The target is the hot dog fold protein HP0420, and the binder is an antibody Fv, one heavy-chain and one light-chain variable domain. Residues are numbered sequentially along each chain.

Target sequence: MELNTHLNISTSLCGKVVKLAEGYAEVLLHTTNQMRADTQGLVHGGFVFGAADFAAMSAVNDPHVVLGSSTSKFLAPLRVSDVVLLKAKVVAEKGKKREVAVEAFVKDKLVFEGSFVTFVLDSHILGDNK

Starting design: VH: EVQLVESGGGLVQPGGSLRLSCAASEFNVEYYIISWVRQAPGKGLEWVSVIGRGGRTLYADSVKGRFTISRDNSKNTLYLQMNSLRAEDTGVYYCARQLLRGLGYWGQGTLVTVSS VL: DIQMTQSPSSLSASVGDRVTITCQASQDIDDKLNWYQQKPGKAPKLLIFDADLLLTGVPSRFSASGSGTDFTFTISSLQPEDIATYYCHQVLNNPWTFGQGTRLEIK

The starting design sits across several of the target's strands and two loops. On the heavy-chain side, Y31 lies against target K109 and L110, Y32 hydrogen-bonds to target E103, and R53 forms a salt bridge with target E113 while resting on L75, although target K73, also positive, is near. L99 covers target V91, and L100 covers E99 and A101. On the light-chain side, D52 pairs with target K94, L53 lies over K97 and E99, and D50 sits close to E99, a like charge. L54 and T56 share backbone hydrogen bonds with target E93 and V91, and the T56 side chain bonds to the backbone of V90.

The structures and the effects described here are computed by a model; they are plausible, but nobody has verified them in the laboratory.

## Mutant 1: heavy-chain 101, light-chain 55

Q: Heavy-chain R101 has no steady contact with the target, and light-chain L55 only grazes target V91 and A92. Does R to K at heavy-chain position 101, with L to F at light-chain position 55, leave binding unchanged?

A: No, predicted binding goes down, and by a lot. The model no longer places this mutant reliably, so there are no new contacts to read. Phenylalanine is bulkier than leucine and may not fit beside V91 and A92, but the two changes came together and the cause stays open. The parent sequence stands.

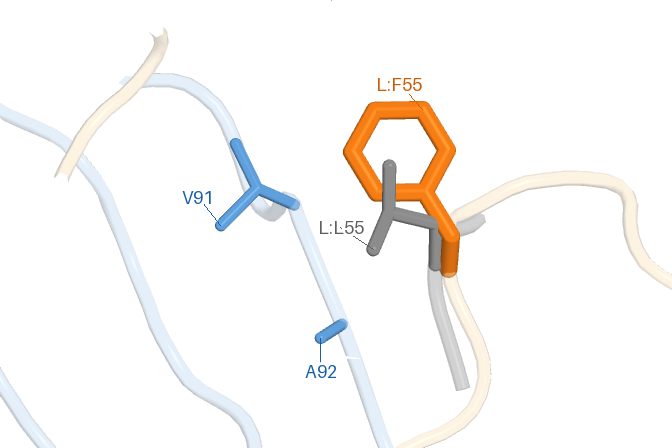
Light-chain L55 (gray) changed to F (orange), with target residues V91 and A92 in blue. Here and below, any dashes link polar atoms that lie close in one sampled model; a bond that most other predictions lack is treated as absent in the text.

## Mutant 2: heavy-chain 100, light-chain 54

Q: Heavy-chain L100 lies against target E99 and A101. Light-chain L54 holds target E93 backbone to backbone. Gain, loss or no change from L to W at heavy-chain position 100 plus L to F at light-chain position 54?

A: Loss, and a large one by prediction. Again the model finds no dependable placement. Both new side chains are larger and aromatic, so crowding is a fair guess, though neither change can be blamed alone. Neither is kept.

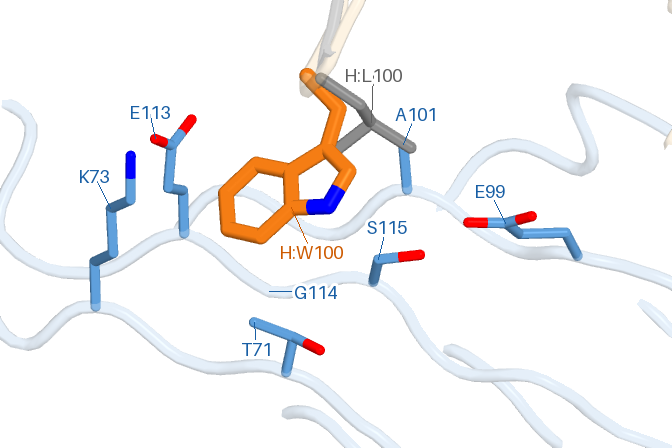
Heavy-chain L100 changed to W, with target residues T71, K73, E99, A101, E113, G114 and S115.

## Mutant 3: heavy-chain 31, 32 and 53, light-chain 52

Q: Four polar or charged contact residues change at once. Heavy-chain Y31 touches target K109 and L110, Y32 hydrogen-bonds to E103, R53 pairs with E113, and light-chain D52 pairs with K94. Tell me whether the variant with Y to A at heavy-chain position 31, Y to L at 32, R to L at 53, and D to S at light-chain position 52 gains or loses affinity for the target.

A: It is predicted to lose affinity, heavily, and its placement on the target becomes unreliable. None of the new side chains carries a charge, so both salt bridges lose a partner, which probably contributes. How much each change costs can't be separated. The parent sequence remains.

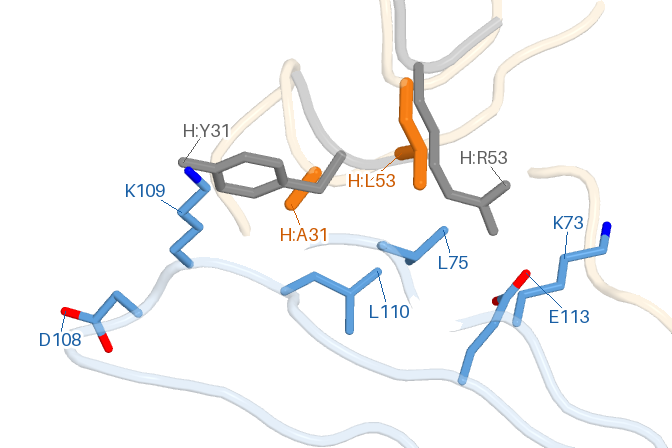
Heavy-chain R53 changed to L and Y31 to A, laid onto the earlier design's pose, with target residues K73, L75, D108, K109, L110 and E113.

## Mutant 4: heavy-chain 31, light-chain 53

Q: Heavy-chain Y31 still rests on target K109 and L110, and light-chain L53 on K97 and E99. What happens to affinity for the target when Y to N at heavy-chain position 31 and L to M at light-chain position 53 are introduced into the binder?

A: Affinity is predicted to rise. The N31 side chain now hydrogen-bonds to the backbone of target D108 and L110 and still touches L110. M53 reaches A92, E93 and K97, and the unchanged heavy-chain R53 also meets L110. A small polar side chain seems to suit this loop, though the gain belongs to the pair. Both changes are kept, and this mutant becomes the parent sequence.

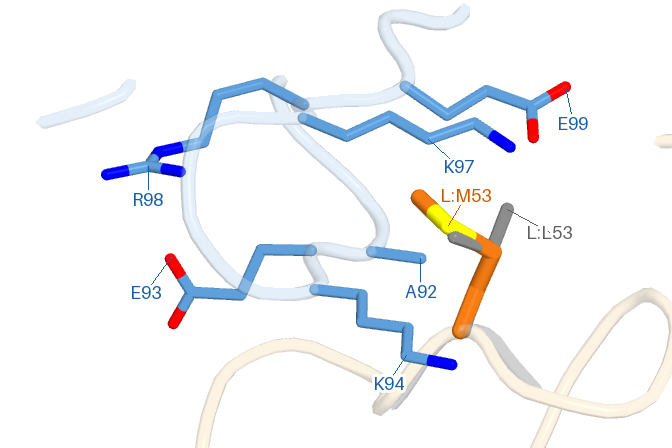
Light-chain L53 changed to M, with target residues A92, E93, K94, K97, R98 and E99.

## Mutant 5: heavy-chain 105, light-chain 50

Q: Heavy-chain Y105 brushes target K89, and light-chain D50 sits near target E99, negative beside negative. Tell me what Y to S at heavy-chain position 105 and D to E at light-chain position 50 do to affinity for the target.

A: They leave it about unchanged, by prediction. S105 has no steady contact, E50 is still a negative charge near E99, and heavy-chain L100 lets go of E99. Since Y105 offered little and the charge at 50 is the same, a flat result is reasonable. The parent sequence is retained without these changes.

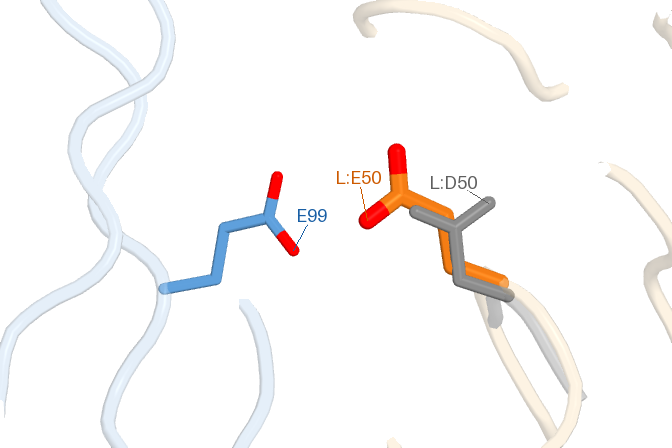
Light-chain D50 changed to E, with target residue E99.

## Mutant 6: light-chain 53 and 93

Q: Light-chain M53 lies against target A92, E93 and K97, while light-chain N93 has no steady contact. Would M to L at position 53 with N to G at position 93 likely compromise the hold of the binder on the target?

A: Yes, the model expects a weaker hold. L53 returns to K97 and E99, giving up A92 and E93, and G93 touches nothing steadily. Heavy-chain R101 gains a salt bridge with E99, which evidently doesn't compensate. The longer, more flexible methionine may cover this patch better, but the glycine could also matter. M53 and N93 stay.

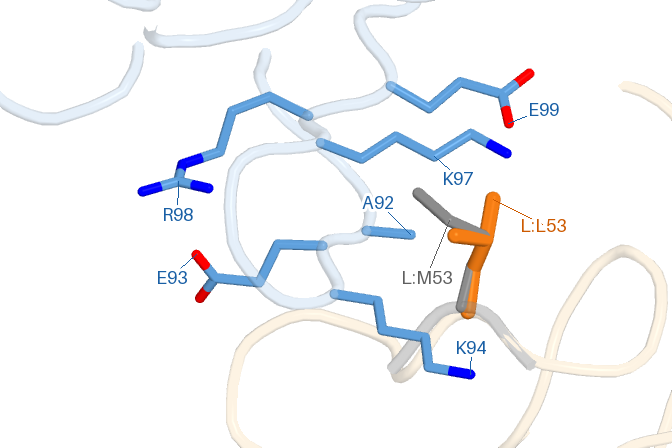
Light-chain M53 changed to L, with target residues A92, E93, K94, K97, R98 and E99.

## Mutant 7: heavy-chain 105, light-chain 52

Q: Heavy-chain Y105 only brushes target K89. Light-chain D52 has a salt bridge with target K94. Do Y to E at heavy-chain position 105 and D to E at light-chain position 52 leave binding unchanged?

A: No, predicted binding goes down sharply. E105 finds no steady contact, and E52 just grazes K94 and K97, without the salt bridge. Heavy-chain R53, L99 and L100 lose their contacts with L110, V91 and E99, while light-chain F49 gains A92. Glutamate has aspartate's charge but is longer, so length may matter at position 52; the change at 105 clouds the reading. The parent sequence is unaltered.

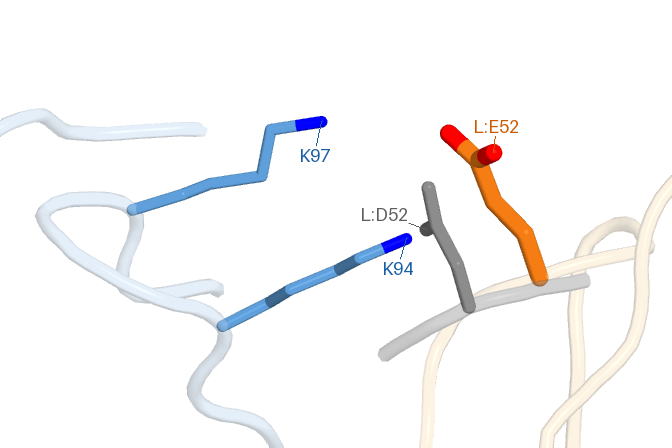
Light-chain D52 changed to E, with target residues K94 and K97.

## Mutant 8: heavy-chain 32 and 100, light-chain 54 and 55

Q: Heavy-chain Y32 bonds to target E103, and L100 now covers E99, A101 and S115. Light-chain L54 holds E93 through its backbone, and L55 skims V91 and A92. Gain, loss or no change from Y to Q at heavy-chain position 32, L to P at 100, and L to I at light-chain position 54 with L to E at 55?

A: Loss, predicted to be large, with no trustworthy placement. Proline is smaller and more rigid than leucine, and glutamate puts a charge where a greasy side chain was. Either could hurt, and four simultaneous changes hide which does. All four are dropped.

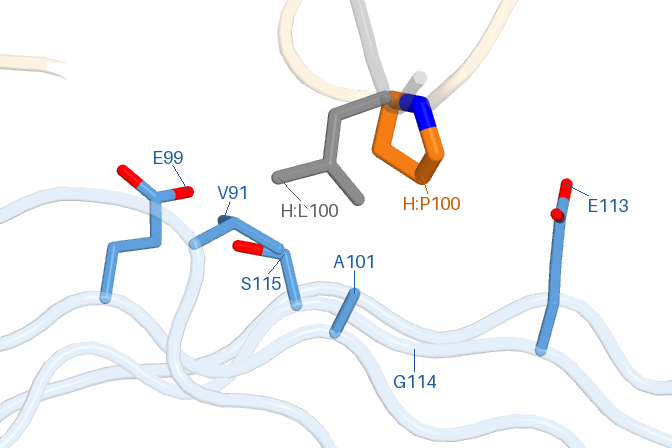
Heavy-chain L100 changed to P, laid onto the earlier design's pose, with target residues V91, E99, A101, E113, G114 and S115.

## Mutant 9: heavy-chain 104, light-chain 55

Q: Heavy-chain G104 has no side chain to offer and no steady contact. Light-chain L55 skims target V91 and A92. Tell me whether the variant with G to Y at heavy-chain position 104 and L to I at light-chain position 55 gains or loses affinity for the target.

A: It is predicted to gain affinity. Y104 now lies against K89, and heavy-chain L99 adds A101 to its contacts, while I55 touches V91 and A92 as lightly as before. The tyrosine's new surface is the likelier source, though the changes weren't separated. Both carry forward into the new parent sequence.

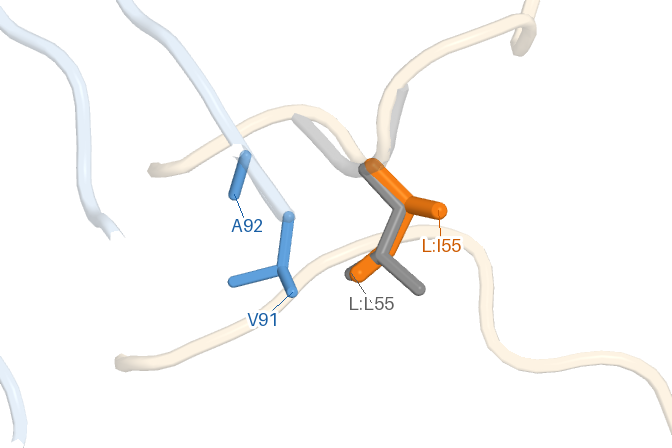
Light-chain L55 changed to I, with target residues V91 and A92.

## Mutant 10: heavy-chain 100 and 104, light-chain 50 and 54

Q: Heavy-chain L100 covers target E99, A101 and S115, and Y104 rests on K89. Light-chain D50 sits near E99, and L54 holds E93 by its backbone. What happens to affinity for the target when L to I at heavy-chain position 100, Y to R at 104, and D to E at light-chain position 50 with L to E at 54 are introduced into the binder?

A: Affinity is expected to fall. I100 keeps A101 and S115 but not E99, and R104 has no steady contact. E50 stays near E99, and E54 keeps the backbone bond. Elsewhere, heavy-chain L99 leaves A101 and light-chain D52 loses K94. Arginine and K89 are both positive, so repulsion may explain the lost contact at 104, if not the whole drop. The parent sequence holds.

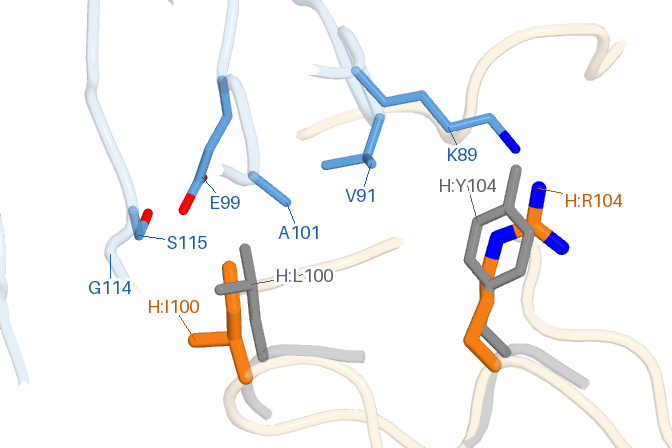
Heavy-chain L100 changed to I and Y104 to R, with target residues K89, V91, E99, A101, G114 and S115.

## Mutant 11: heavy-chain 32 and 56, light-chain 30 and 55

Q: Heavy-chain Y32 hydrogen-bonds to target E103. Heavy-chain R56 and light-chain D30 have no steady contact, and light-chain I55 skims V91 and A92. Tell me what Y to F at heavy-chain position 32, R to K at 56, and D to S at light-chain position 30 with I to L at 55 do to affinity for the target.

A: They lower it, according to the model. F32 touches E103 and F105 but has no hydroxyl, so the hydrogen bond is gone, a plausible part of the cost. K56 and S30 stay out of contact, and L55 still skims the same pair. Heavy-chain R97 gains a salt bridge with E103 and Y104 a hydrogen bond to K89, while L99 leaves V91. None of the four changes is adopted.

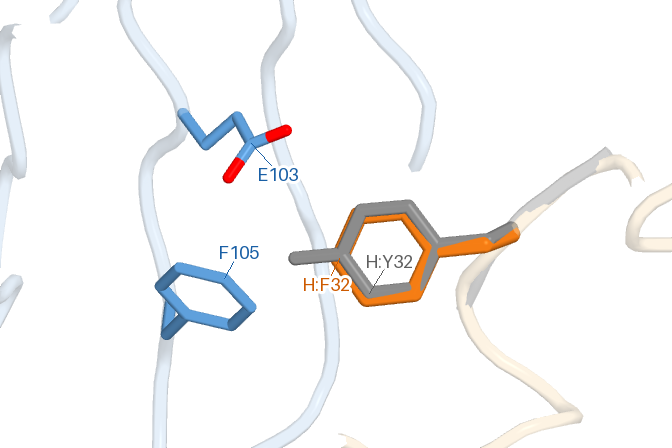
Heavy-chain Y32 changed to F, with target residues E103 and F105.

## Mutant 12: heavy-chain 99, light-chain 55

Q: Heavy-chain L99 lies on target V91 and A101, and light-chain I55 skims V91 and A92. Would L to D at heavy-chain position 99 with I to L at light-chain position 55 likely compromise the hold of the binder on the target?

A: Yes, severely, by prediction, and the placement is lost. Aspartate puts a negative charge where leucine met two nonpolar residues, a poor match. That is the likelier culprit, though the change at 55 came with it. The parent sequence keeps L99 and I55.

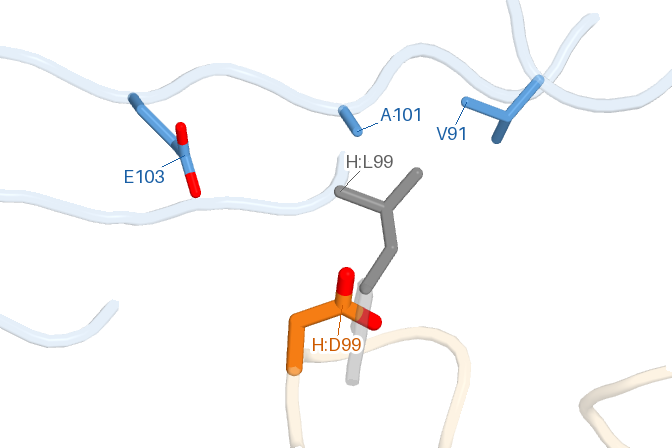
Heavy-chain L99 changed to D, with target residues V91, A101 and E103.

## Mutant 13: heavy-chain 31, light-chain 54

Q: The heavy-chain N31 side chain bonds to the backbone of target D108 and L110. Light-chain L54 holds E93 by its backbone. Do N to A at heavy-chain position 31 and L to K at light-chain position 54 leave binding unchanged?

A: No, predicted binding goes down, by a large margin. A31 still touches L110 but can't make the side-chain hydrogen bonds, and heavy-chain R53 loses L110. K54 keeps its backbone bond. The missing bonds probably contribute; the lysine's share is unknown. N31 and L54 are retained.

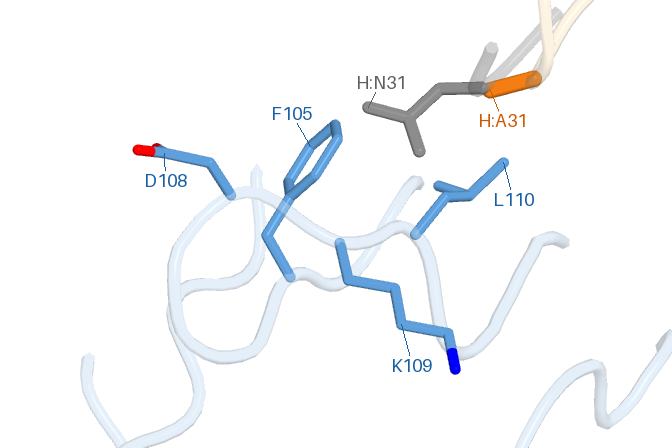
Heavy-chain N31 changed to A, with target residues F105, D108, K109 and L110.

## Mutant 14: heavy-chain 28, 98 and 102, light-chain 32

Q: Heavy-chain N28 grazes target D108. Heavy-chain Q98 and G102 and light-chain K32 have no steady contact. Gain, loss or no change from N to L at heavy-chain position 28, Q to R at 98, G to A at 102, and K to R at light-chain position 32?

A: Gain, by prediction. L28 settles more firmly against D108, while R98, A102 and light-chain R32 still touch nothing steadily. Heavy-chain R97 forms a salt bridge with E103, and L99 takes up K89 but leaves V91; R53 leaves L110. The larger side chain at 28 may help through added contact, but the four changes can't be ranked. All are kept.

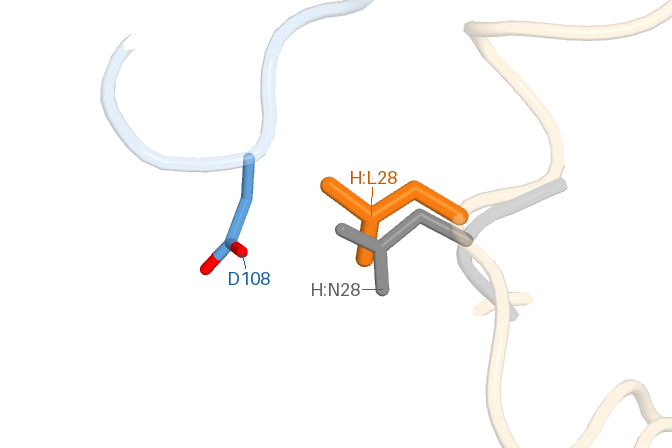
Heavy-chain N28 changed to L, with target residue D108.

## The final design

This last mutant is the best of the series, predicted to bind far better than the starting design.

Final design: VH: EVQLVESGGGLVQPGGSLRLSCAASEFLVENYIISWVRQAPGKGLEWVSVIGRGGRTLYADSVKGRFTISRDNSKNTLYLQMNSLRAEDTGVYYCARRLLRALYYWGQGTLVTVSS VL: DIQMTQSPSSLSASVGDRVTITCQASQDIDDRLNWYQQKPGKAPKLLIFDADMLITGVPSRFSASGSGTDFTFTISSLQPEDIATYYCHQVLNNPWTFGQGTRLEIK

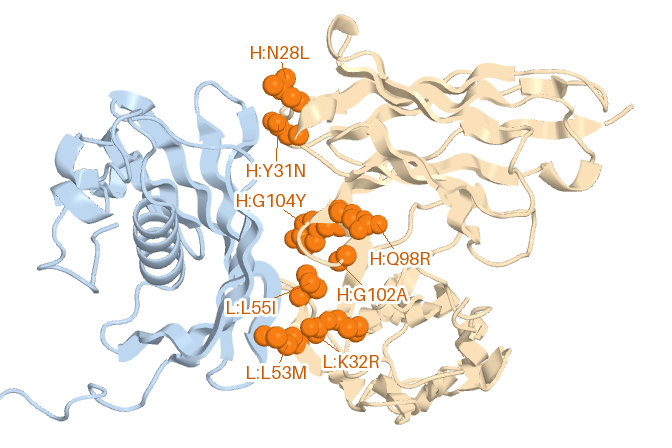
The whole final complex, target in pale blue and binder in pale orange, with side chains that differ from the start as orange spheres.

## What this target wants from a binder

Q: Which positions carry the interface, and what does each need?

A: The predictions favor charges matched to the target's own. Heavy-chain R53 faces E113, R97 faces E103, and light-chain D52 faces K94. Every mutant that altered D52 fell sharply, even with glutamate, though always alongside other changes. Heavy-chain position 31 favors asparagine, which can bond to the backbone around D108 and L110; alanine there accompanied large losses twice. Y32 is best left able to hydrogen-bond to E103.

Between these anchors, the predictions favor nonpolar side chains of moderate size: leucine at heavy-chain 99 and 100, and methionine at light-chain 53. Tyrosine at heavy-chain 104 lies well along K89 and V91, and light-chain L54 and T56 hold the strand at E93, V90 and V91 largely through backbone bonds.

Q: What is best avoided?

A: Tryptophan or proline at heavy-chain 100, aspartate at heavy-chain 99, arginine at heavy-chain 104 beside K89, and phenylalanine or glutamate at light-chain 55. Each appeared only in mutants predicted to be weaker, but never alone, so these are cautions rather than settled rules.